# Reading the interface between a minibinder and ThrS1

The surface we are looking at on ThrS1 is a sheet rich in aromatic and aliphatic side chains, with an exposed strand along its edge and loops on either side. A 66-residue minibinder covers it.

The target sequence: MFMRVLFWYCDNFDWNPAIKTIEEVPDAQPFGCTNAVVAFIHVEPKDLDPASSAETKLVKNSKWLARKWSVNQIVLHSFTHLGEEKADPDMAQAVLNNAQVRLETSGYDTIQTPYGYFLDLSIKAKGHPLARIYKEF

The starting binder: SREAFRRAVRELSKRARANNNVLSVSSEELAERLPGEDPEAAGIIVFWAMLDSSPPEFSDLTLKVS

Predicted starting complex, target first:
Amino acid sequence: MFMRVLFWYCDNFDWNPAIKTIEEVPDAQPFGCTNAVVAFIHVEPKDLDPASSAETKLVKNSKWLARKWSVNQIVLHSFTHLGEEKADPDMAQAVLNNAQVRLETSGYDTIQTPYGYFLDLSIKAKGHPLARIYKEF
Amino acid sequence: SREAFRRAVRELSKRARANNNVLSVSSEELAERLPGEDPEAAGIIVFWAMLDSSPPEFSDLTLKVS
């Protein structure tokens, strides 16, 4: 199976790191942004294959949606609930870190939500059909 | 279950409509409504379904999960 992503254009996206789900993770701070593309990303084991194009497609689609909405903020969020299999957490984080570097190199302000937390979330989404896009790569 | 999911989408949509298109829901309520699902996942998937199935009067919708 391929990487699965829920893409959102959000007027607002805020998180508060309420509870650690992994004891050893660094302390994290609340954060929020406006007018952002947010990607909820489920990385699967086969996305780690060197022949996989999933990371490149993640980058391309994030940029496409950001251009569609004329925004510069991109948020990457690990969300391993869209499929039956999930990649090892360290390898999934490597994919997101690589995507972030590529997006930053392209001029986007790219951040990740803190890994290893249950987050209190506040999401303001538009009803516009292009404000929510599901992709399988 | 599919019936529990459909009921959650229907009932939570009604709550959001009554509250200026803002849905505030706790992890505990999500766990009660959709047992066996991770509450963050349940909240996001319900929210996505609400937006997909909503008439245009949900032009903007806010989810708050705590």
């Amino acid at each position: 199976m391929f990487m699965r992503v829920l893409f959102w254009y959000c007027d607002n996206f805020d998180w508060n790191p309420a509870i650690k789900t992994i004891e050893e993770v660094p302390d994290a701070q609340p954060f929020g942004c406006t007018n952002a593309v947010v990607a909820f990303i489920h990385v699967e084991p086969k996305d780690l294959d060197p022949a996989s194009s999933a990371e490149t497609k993640l980058v391309k689609n994030s940029k496409w949606l950001a251009r569609k909405w004329s925004v510069n903020q991109i948020v990457l969020h690990s969300f391993t609930h869209l499929g039956e299999e999930k990649a090892d957490p360290d390898m999934a984080q490597a994919v997101l870190n690589n995507a972030q570097v590529r997006l930053e190199t392209s001029g986007y302000d790219t951040i990740q939500t803190p890994y290893g937390y249950f987050l209190d979330l506040s999401i303001k989404a538009k009803g516009h059909p292009l404000a929510r896009i599901y992709k399988e790569f | 279950s599919r019936e529990a999911f459909r009921r959650a989408v229907r009932e939570l949509s009604k709550r959001a409509r009554a509250n200026n298109n803002v849905l505030s829901v706790s992890s505990e309520e999500l766990a009660e409504r959709l047992p066996g699902e991770d509450p963050e996942a349940a909240g996001i998937i319900v929210f996505w379904a609400m937006l997909d199935s909503s008439p245009p009067e949900f032009s903007d919708l806010t989810l708050k999960v705590s």

The binder's third helix lies across the sheet, from the target's Phe79 and His81 to its Trp8 and Arg132, while its second strand pairs with the target's edge at Leu121, Ile123 and Ala125. All structures and mutational effects here are inferred from computation, not measured. Each mutant is made from the best binder so far, the template, and compared with it.

## Tyrosine in place of Asp38, glutamate in place of Leu51

Checked in silico, this pair looks like a downgrade. Loop residue 38 leaves the target's His81 for Phe118. On the third helix, Glu51 touches the target's Trp8 and forms a salt bridge with Arg132. An attractive new charge pair is evidently not enough, and we keep the starting template.

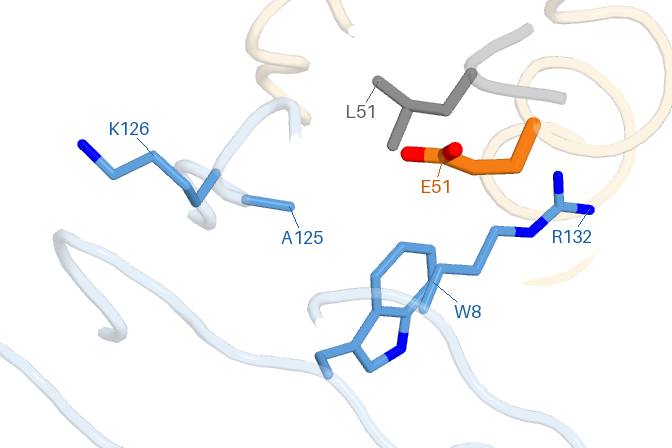
Glutamate in place of Leu51, with the old side chain gray, the new one orange, and the target's Trp8, Ala125, Lys126 and Arg132 blue. In every panel, a dashed line is a polar contact in that particular model; some don't hold up in repeat predictions, and the text doesn't count them.

## Valine in place of Ala41, proline in place of Leu63

Once these are in the sequence, predicted affinity is far lower, and the binder cannot be placed reliably. In the template, Ala41 sits against the target's Phe79 and His81, and Leu63 shares a backbone hydrogen bond with the target's Ile123. Proline lacks an amide hydrogen and could disrupt that strand pairing, though valine may contribute too.

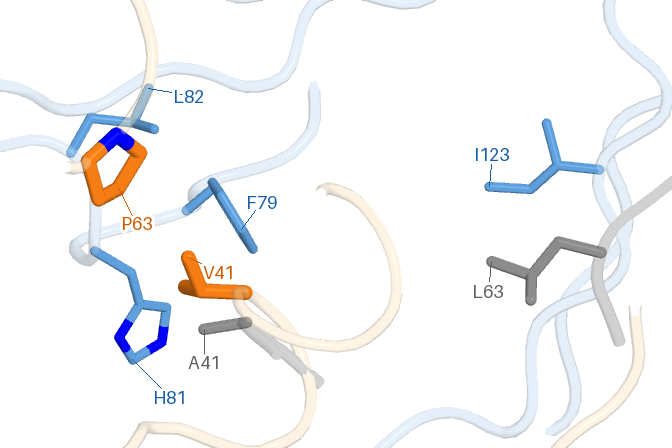
Proline in place of Leu63 and valine in place of Ala41, laid onto the template's pose beside the target's Phe79, His81 and Ile123.

## Serine in place of Ile44, aspartate in place of Leu61

There is reason to expect much weaker binding here, and no dependable complex emerges. The template's Ile44 rests on the target's Phe40 and Phe79, rings that a small polar serine would cover poorly. Aspartate, a poor strand former, may also unsettle residue 61's backbone bond to the target's Ala125.

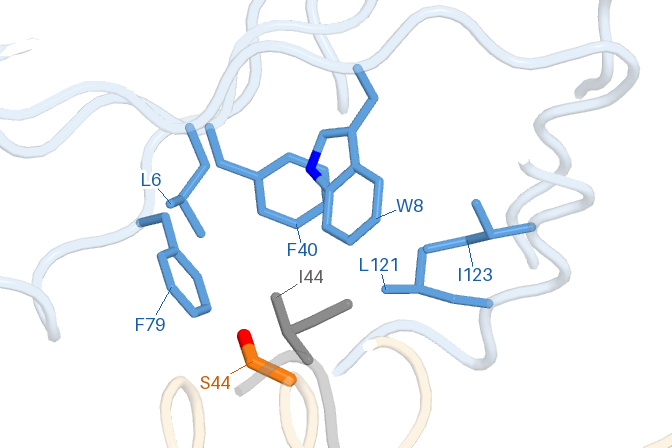
Serine in place of Ile44, overlaid on the template's pose near the target's Phe40 and Phe79.

## Asparagine in place of Glu40, leucine in place of Ile44, arginine in place of Ser59, phenylalanine in place of Leu63

Within the binder, these mutations decrease predicted affinity. Leu44 meets the same target rings as before, and residues 59 and 63 keep their backbone bonds. Asn40, however, loses glutamate's hydrogen bond to the target's His77 and its reach to Phe118 and Leu121. The shorter side chain is a plausible cause, but it is not tested alone.

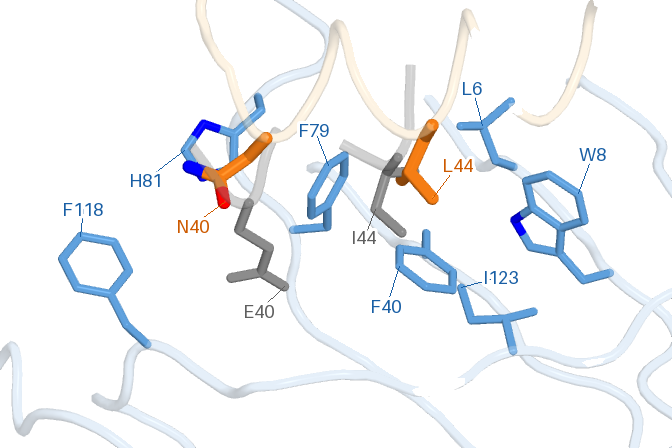
Leucine in place of Ile44 and asparagine in place of Glu40, with the target's Phe40, Phe79, His81 and Phe118.

## Phenylalanine in place of Ser27, glutamine in place of Leu51

This pair is expected to improve binding. On the second helix, residue 27 shifts from the target's Phe118 to Leu119. Gln51 stays against the target's Arg132 and adds a hydrogen bond to Trp8. Nearby, the binder's Ile44 reaches that same tryptophan, and its Trp48 gains a backbone hydrogen bond with the arginine. Either mutation could be responsible, and both enter the new template.

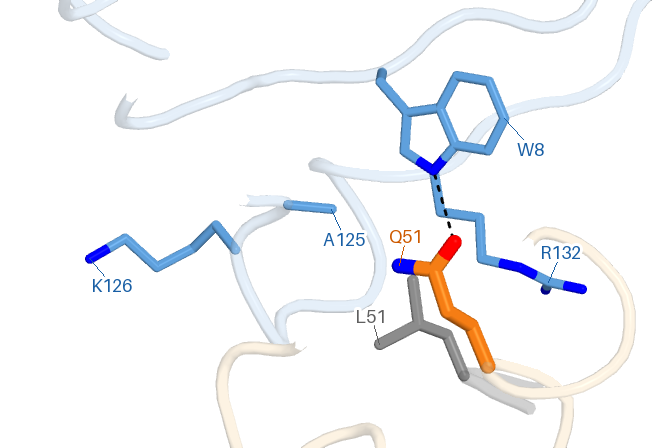
Glutamine in place of Leu51, beside the target's Trp8 and Arg132.

## Phenylalanine in place of Ile45, valine in place of Leu61

In silico, this mutant looks like a wash. On the third helix, Ile45 touches the target's Phe79, and phenylalanine extends that contact to His81 and Leu82. Val61 preserves the backbone bond to the target's Ala125. The broader contact brings no clear net benefit, so the template stays.

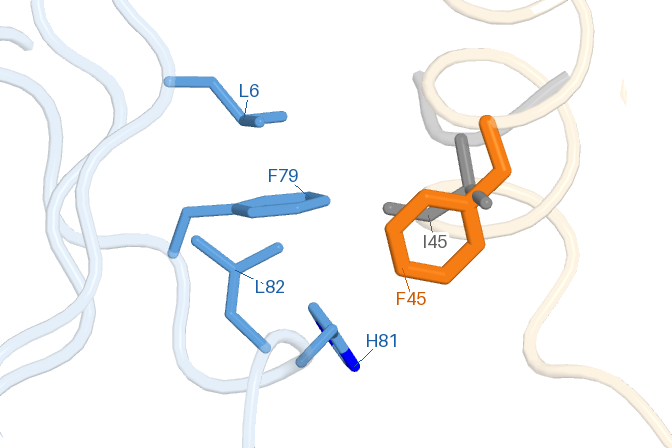
Phenylalanine in place of Ile45, near the target's Phe79, His81 and Leu82.

## Serine in place of Phe27, leucine in place of Gln51, aspartate in place of Pro56, isoleucine in place of Val65

With these in the sequence, computed affinity is higher, and this becomes the template. Positions 27 and 51 revert, giving up the contact with the target's Leu119 and the hydrogen bond to Trp8. Asp56, in a loop, has no lasting partner on the target, and Ile65 keeps the backbone bond to the target's Leu121.

Elsewhere, the binder's Glu40 gains contact with the target's Phe79 and Leu121, and its Ser59 bonds to the backbone of the target's Gly127. Only Asp56 and Ile65 now differ from the start. They may help the loop and strand settle, but their own contacts don't explain the gain.

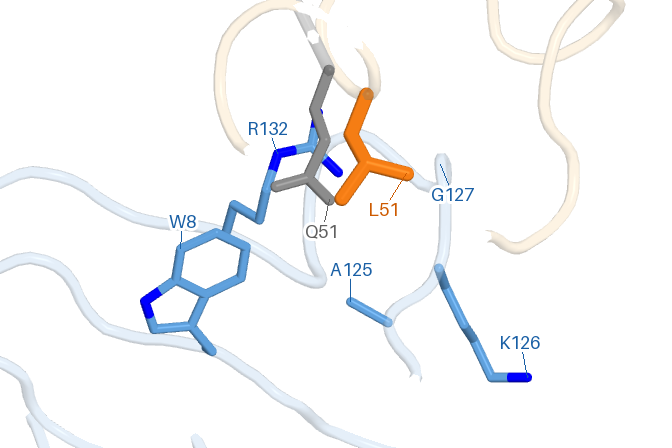
Leucine in place of Gln51, with the target's Trp8, Gly127 and Arg132.

## Glutamate in place of Asp38, isoleucine in place of Glu40, tryptophan in place of Ile45, methionine in place of Leu61

We have reason to expect weaker binding from this set. Residues 38 and 61 keep their partners, and Trp45 leans more fully on the target's Leu6 and Leu82. Ile40, though, turns to the target's Phe118 and cannot supply the hydrogen bond to His77. That loss may outweigh the added packing.

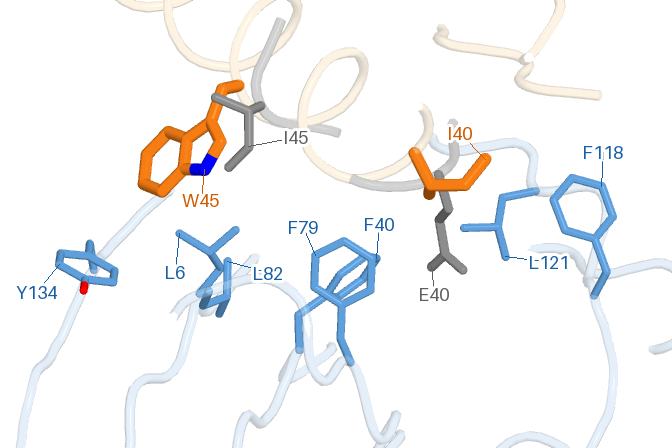
Isoleucine in place of Glu40 and tryptophan in place of Ile45, among the target's Leu6, Phe79, Leu82 and Phe118.

## Tryptophan in place of Ile44, tyrosine in place of Ser59

These mutations sharply decrease modelled affinity and leave the binder's placement uncertain. Ser59 holds the target's Gly127 through its backbone, which tyrosine could in principle do too. Suspicion therefore falls on tryptophan, which may be too bulky for isoleucine's space against the target's Phe40 and Phe79.

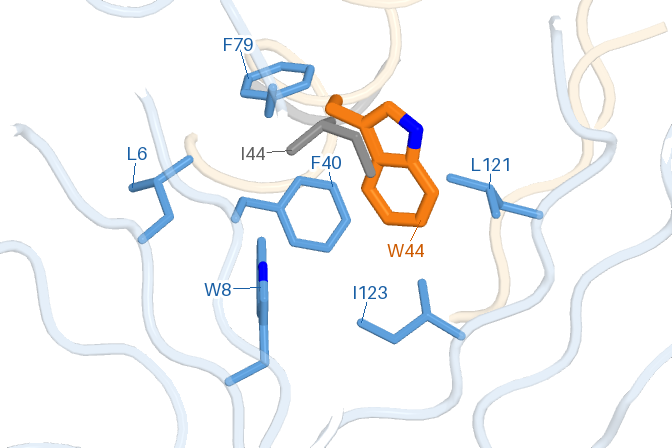
Tryptophan in place of Ile44, with the target's Trp8, Phe40 and Phe79.

## Methionine in place of Glu40, aspartate in place of Trp48

This pair is expected to weaken binding greatly. From the third helix, Trp48 spans the target's Leu6, Trp8, Arg132, Ile133 and Tyr134. Aspartate retains Trp8 and forms a salt bridge with Arg132, but abandons the rest. Met40 also loses the hydrogen bond to the target's His77, so both ends of the helical contact probably suffer.

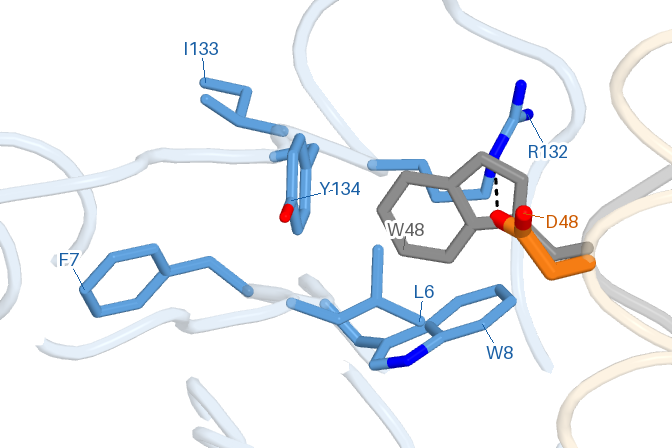
Aspartate in place of Trp48, facing the target's Leu6, Trp8, Arg132 and Tyr134.

## Alanine in place of Asp38, valine in place of Leu63

Checked computationally, this looks like a large downgrade. Ala38 only grazes the target's His81, where aspartate rested, while Val63 keeps the backbone bond to the target's Ile123. Farther away, the binder's Glu40 loses the target's His77 and Leu121, and its Phe47 loses the target's Ala125. The helix may sit differently, although the contacts don't fully explain so large a drop.

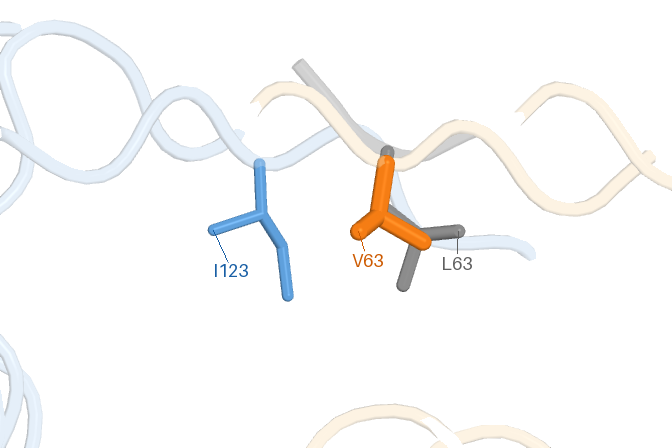
Valine in place of Leu63, next to the target's Ile123.

## Valine in place of Phe47, serine in place of Thr62

Once both are present, predicted affinity is lower. Phe47 reaches from the helix to the target's Trp8, Ile123 and Ala125, whereas valine reaches only Trp8. On the strand, Ser62 gives up most of threonine's contact with the target's Lys124. Both smaller side chains probably leave useful surface uncovered.

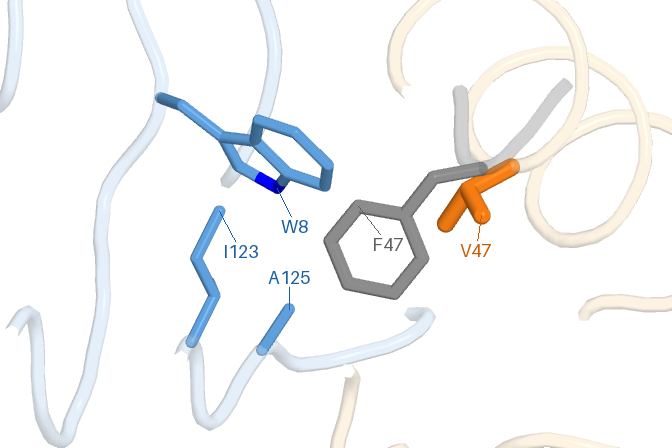
Valine in place of Phe47, with the target's Trp8, Ile123 and Ala125.

## Aspartate in place of Trp48, isoleucine in place of Lys64

There is reason to expect that these make binding weaker. Asp48 again trades the target's Leu6, Ile133 and Tyr134 for a salt bridge to Arg132, now with a backbone hydrogen bond as well. Ile64 loosens the strand's contact with the target's Ser122. Both Asp48 mutants fall behind, suggesting that charge pairing cannot replace the broad indole ring.

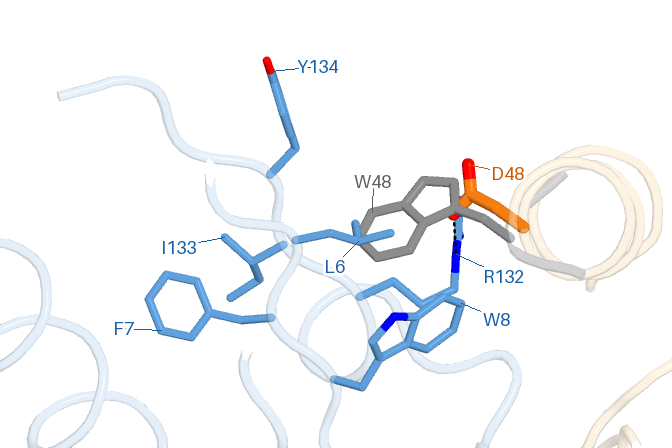
Aspartate in place of Trp48, near the target's Trp8, Arg132 and Ile133.

## Tyrosine in place of Ala41, tyrosine in place of Trp48, aspartate in place of Leu51, asparagine in place of Leu63

Together, these greatly decrease predicted affinity, and we get no trustworthy arrangement to inspect. Tyr41 might crowd the target's Phe79 and His81, Tyr48 and Asp51 offer less nonpolar surface near its Arg132, and Asn63 may destabilize the binder's strand. We cannot apportion the loss.

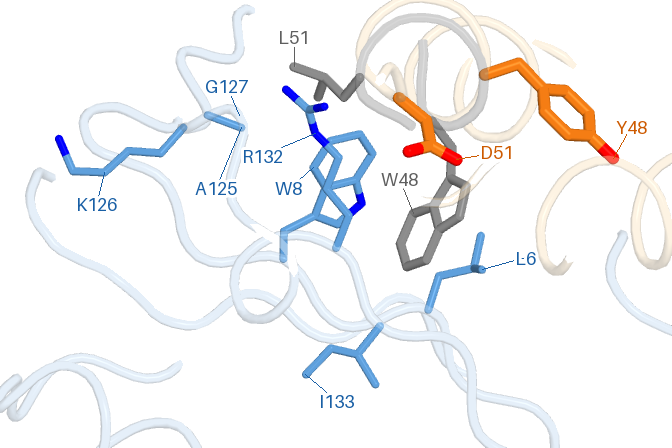
Tyrosine in place of Trp48 and aspartate in place of Leu51, with the target's Leu6, Trp8 and Arg132.

## Isoleucine in place of Ala41, aspartate in place of Phe58

These mutations are expected to weaken binding. Ile41 keeps alanine's contacts with the target's Phe79 and His81 and adds Leu82. In the loop, Asp58 loses phenylalanine's faint touch on the target's Gly127. The contacts offer no clear explanation, though crowding at 41 or a less stable loop is possible.

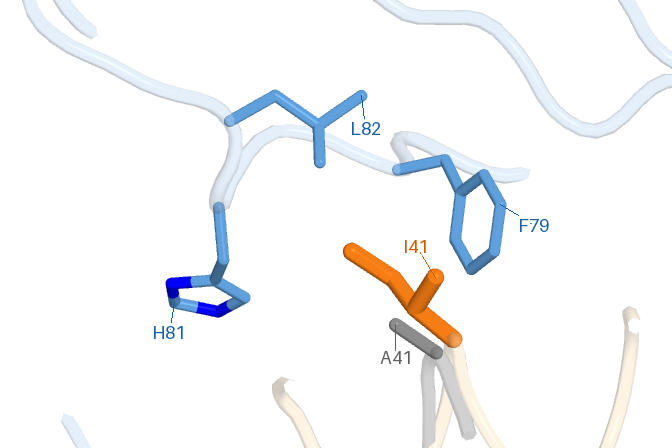
Isoleucine in place of Ala41, beside the target's Phe79, His81 and Leu82.

## Tryptophan in place of Leu51, phenylalanine in place of Leu61, glutamine in place of Leu63, arginine in place of Ser66

In silico, this looks like a severe downgrade, with no convincing bound structure. The template's Leu51 lies against the target's Arg132, its Leu61 and Leu63 pair with the edge strand, and its Ser66 just brushes the target's Phe118 and Asp120. Extra bulk at 51 and 61, or polarity at 63, could disturb how helix and strand fit together.

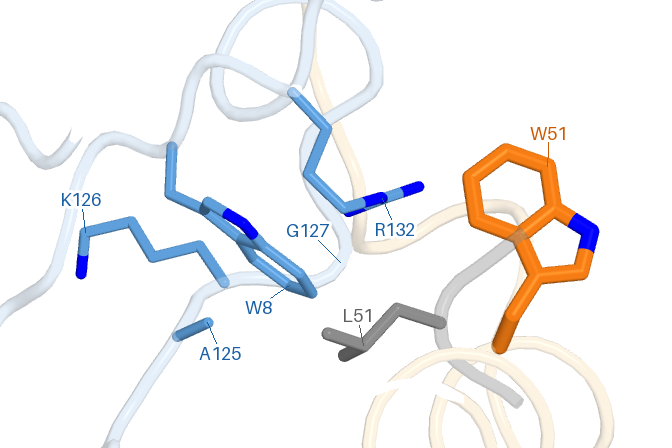
Tryptophan in place of Leu51, laid onto the template's pose by the target's Trp8 and Arg132.

## What ThrS1 asks of a binder

The best design carries aspartate in place of Pro56 and isoleucine in place of Val65. Its interface is confidently modelled, and its predicted binding is far better than the start's.

Its sequence: SREAFRRAVRELSKRARANNNVLSVSSEELAERLPGEDPEAAGIIVFWAMLDSSPDEFSDLTLKIS

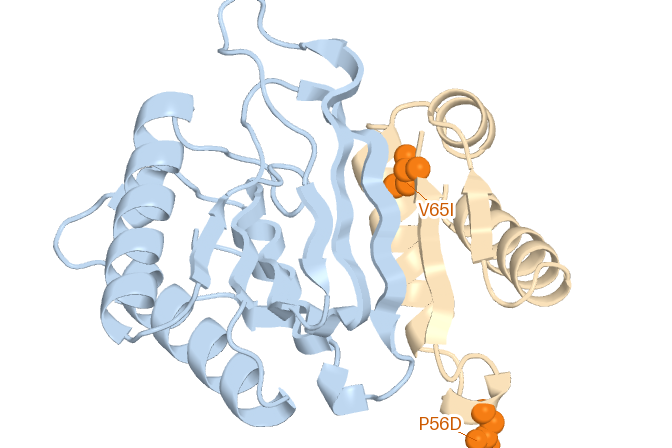
The whole final complex, with the target pale blue, the binder pale orange, and side chains that differ from the start as orange spheres.

Because the mutations come in groups, our lessons about single positions are inferences. On the binder's helix, the predictions favor glutamate at 40 to hydrogen-bond with the target's His77, a small residue at 41, and a medium aliphatic one at 44 against the target's Phe40 and Phe79. They favor large aromatics at 47 and 48 around the target's Trp8, with leucine or glutamine at 51 beside its Arg132. The binder's Asp52 forms a salt bridge to that arginine, though it is never varied.

Along the target's edge, they favor backbone pairing through binder residues 59, 61, 63 and 65, with leucine kept at 63, and Asp56 and Ile65 taken together. They argue against proline or polar replacements for the strand's leucines, very small or very bulky residues at 44, and giving up hydrophobic coverage for another salt bridge.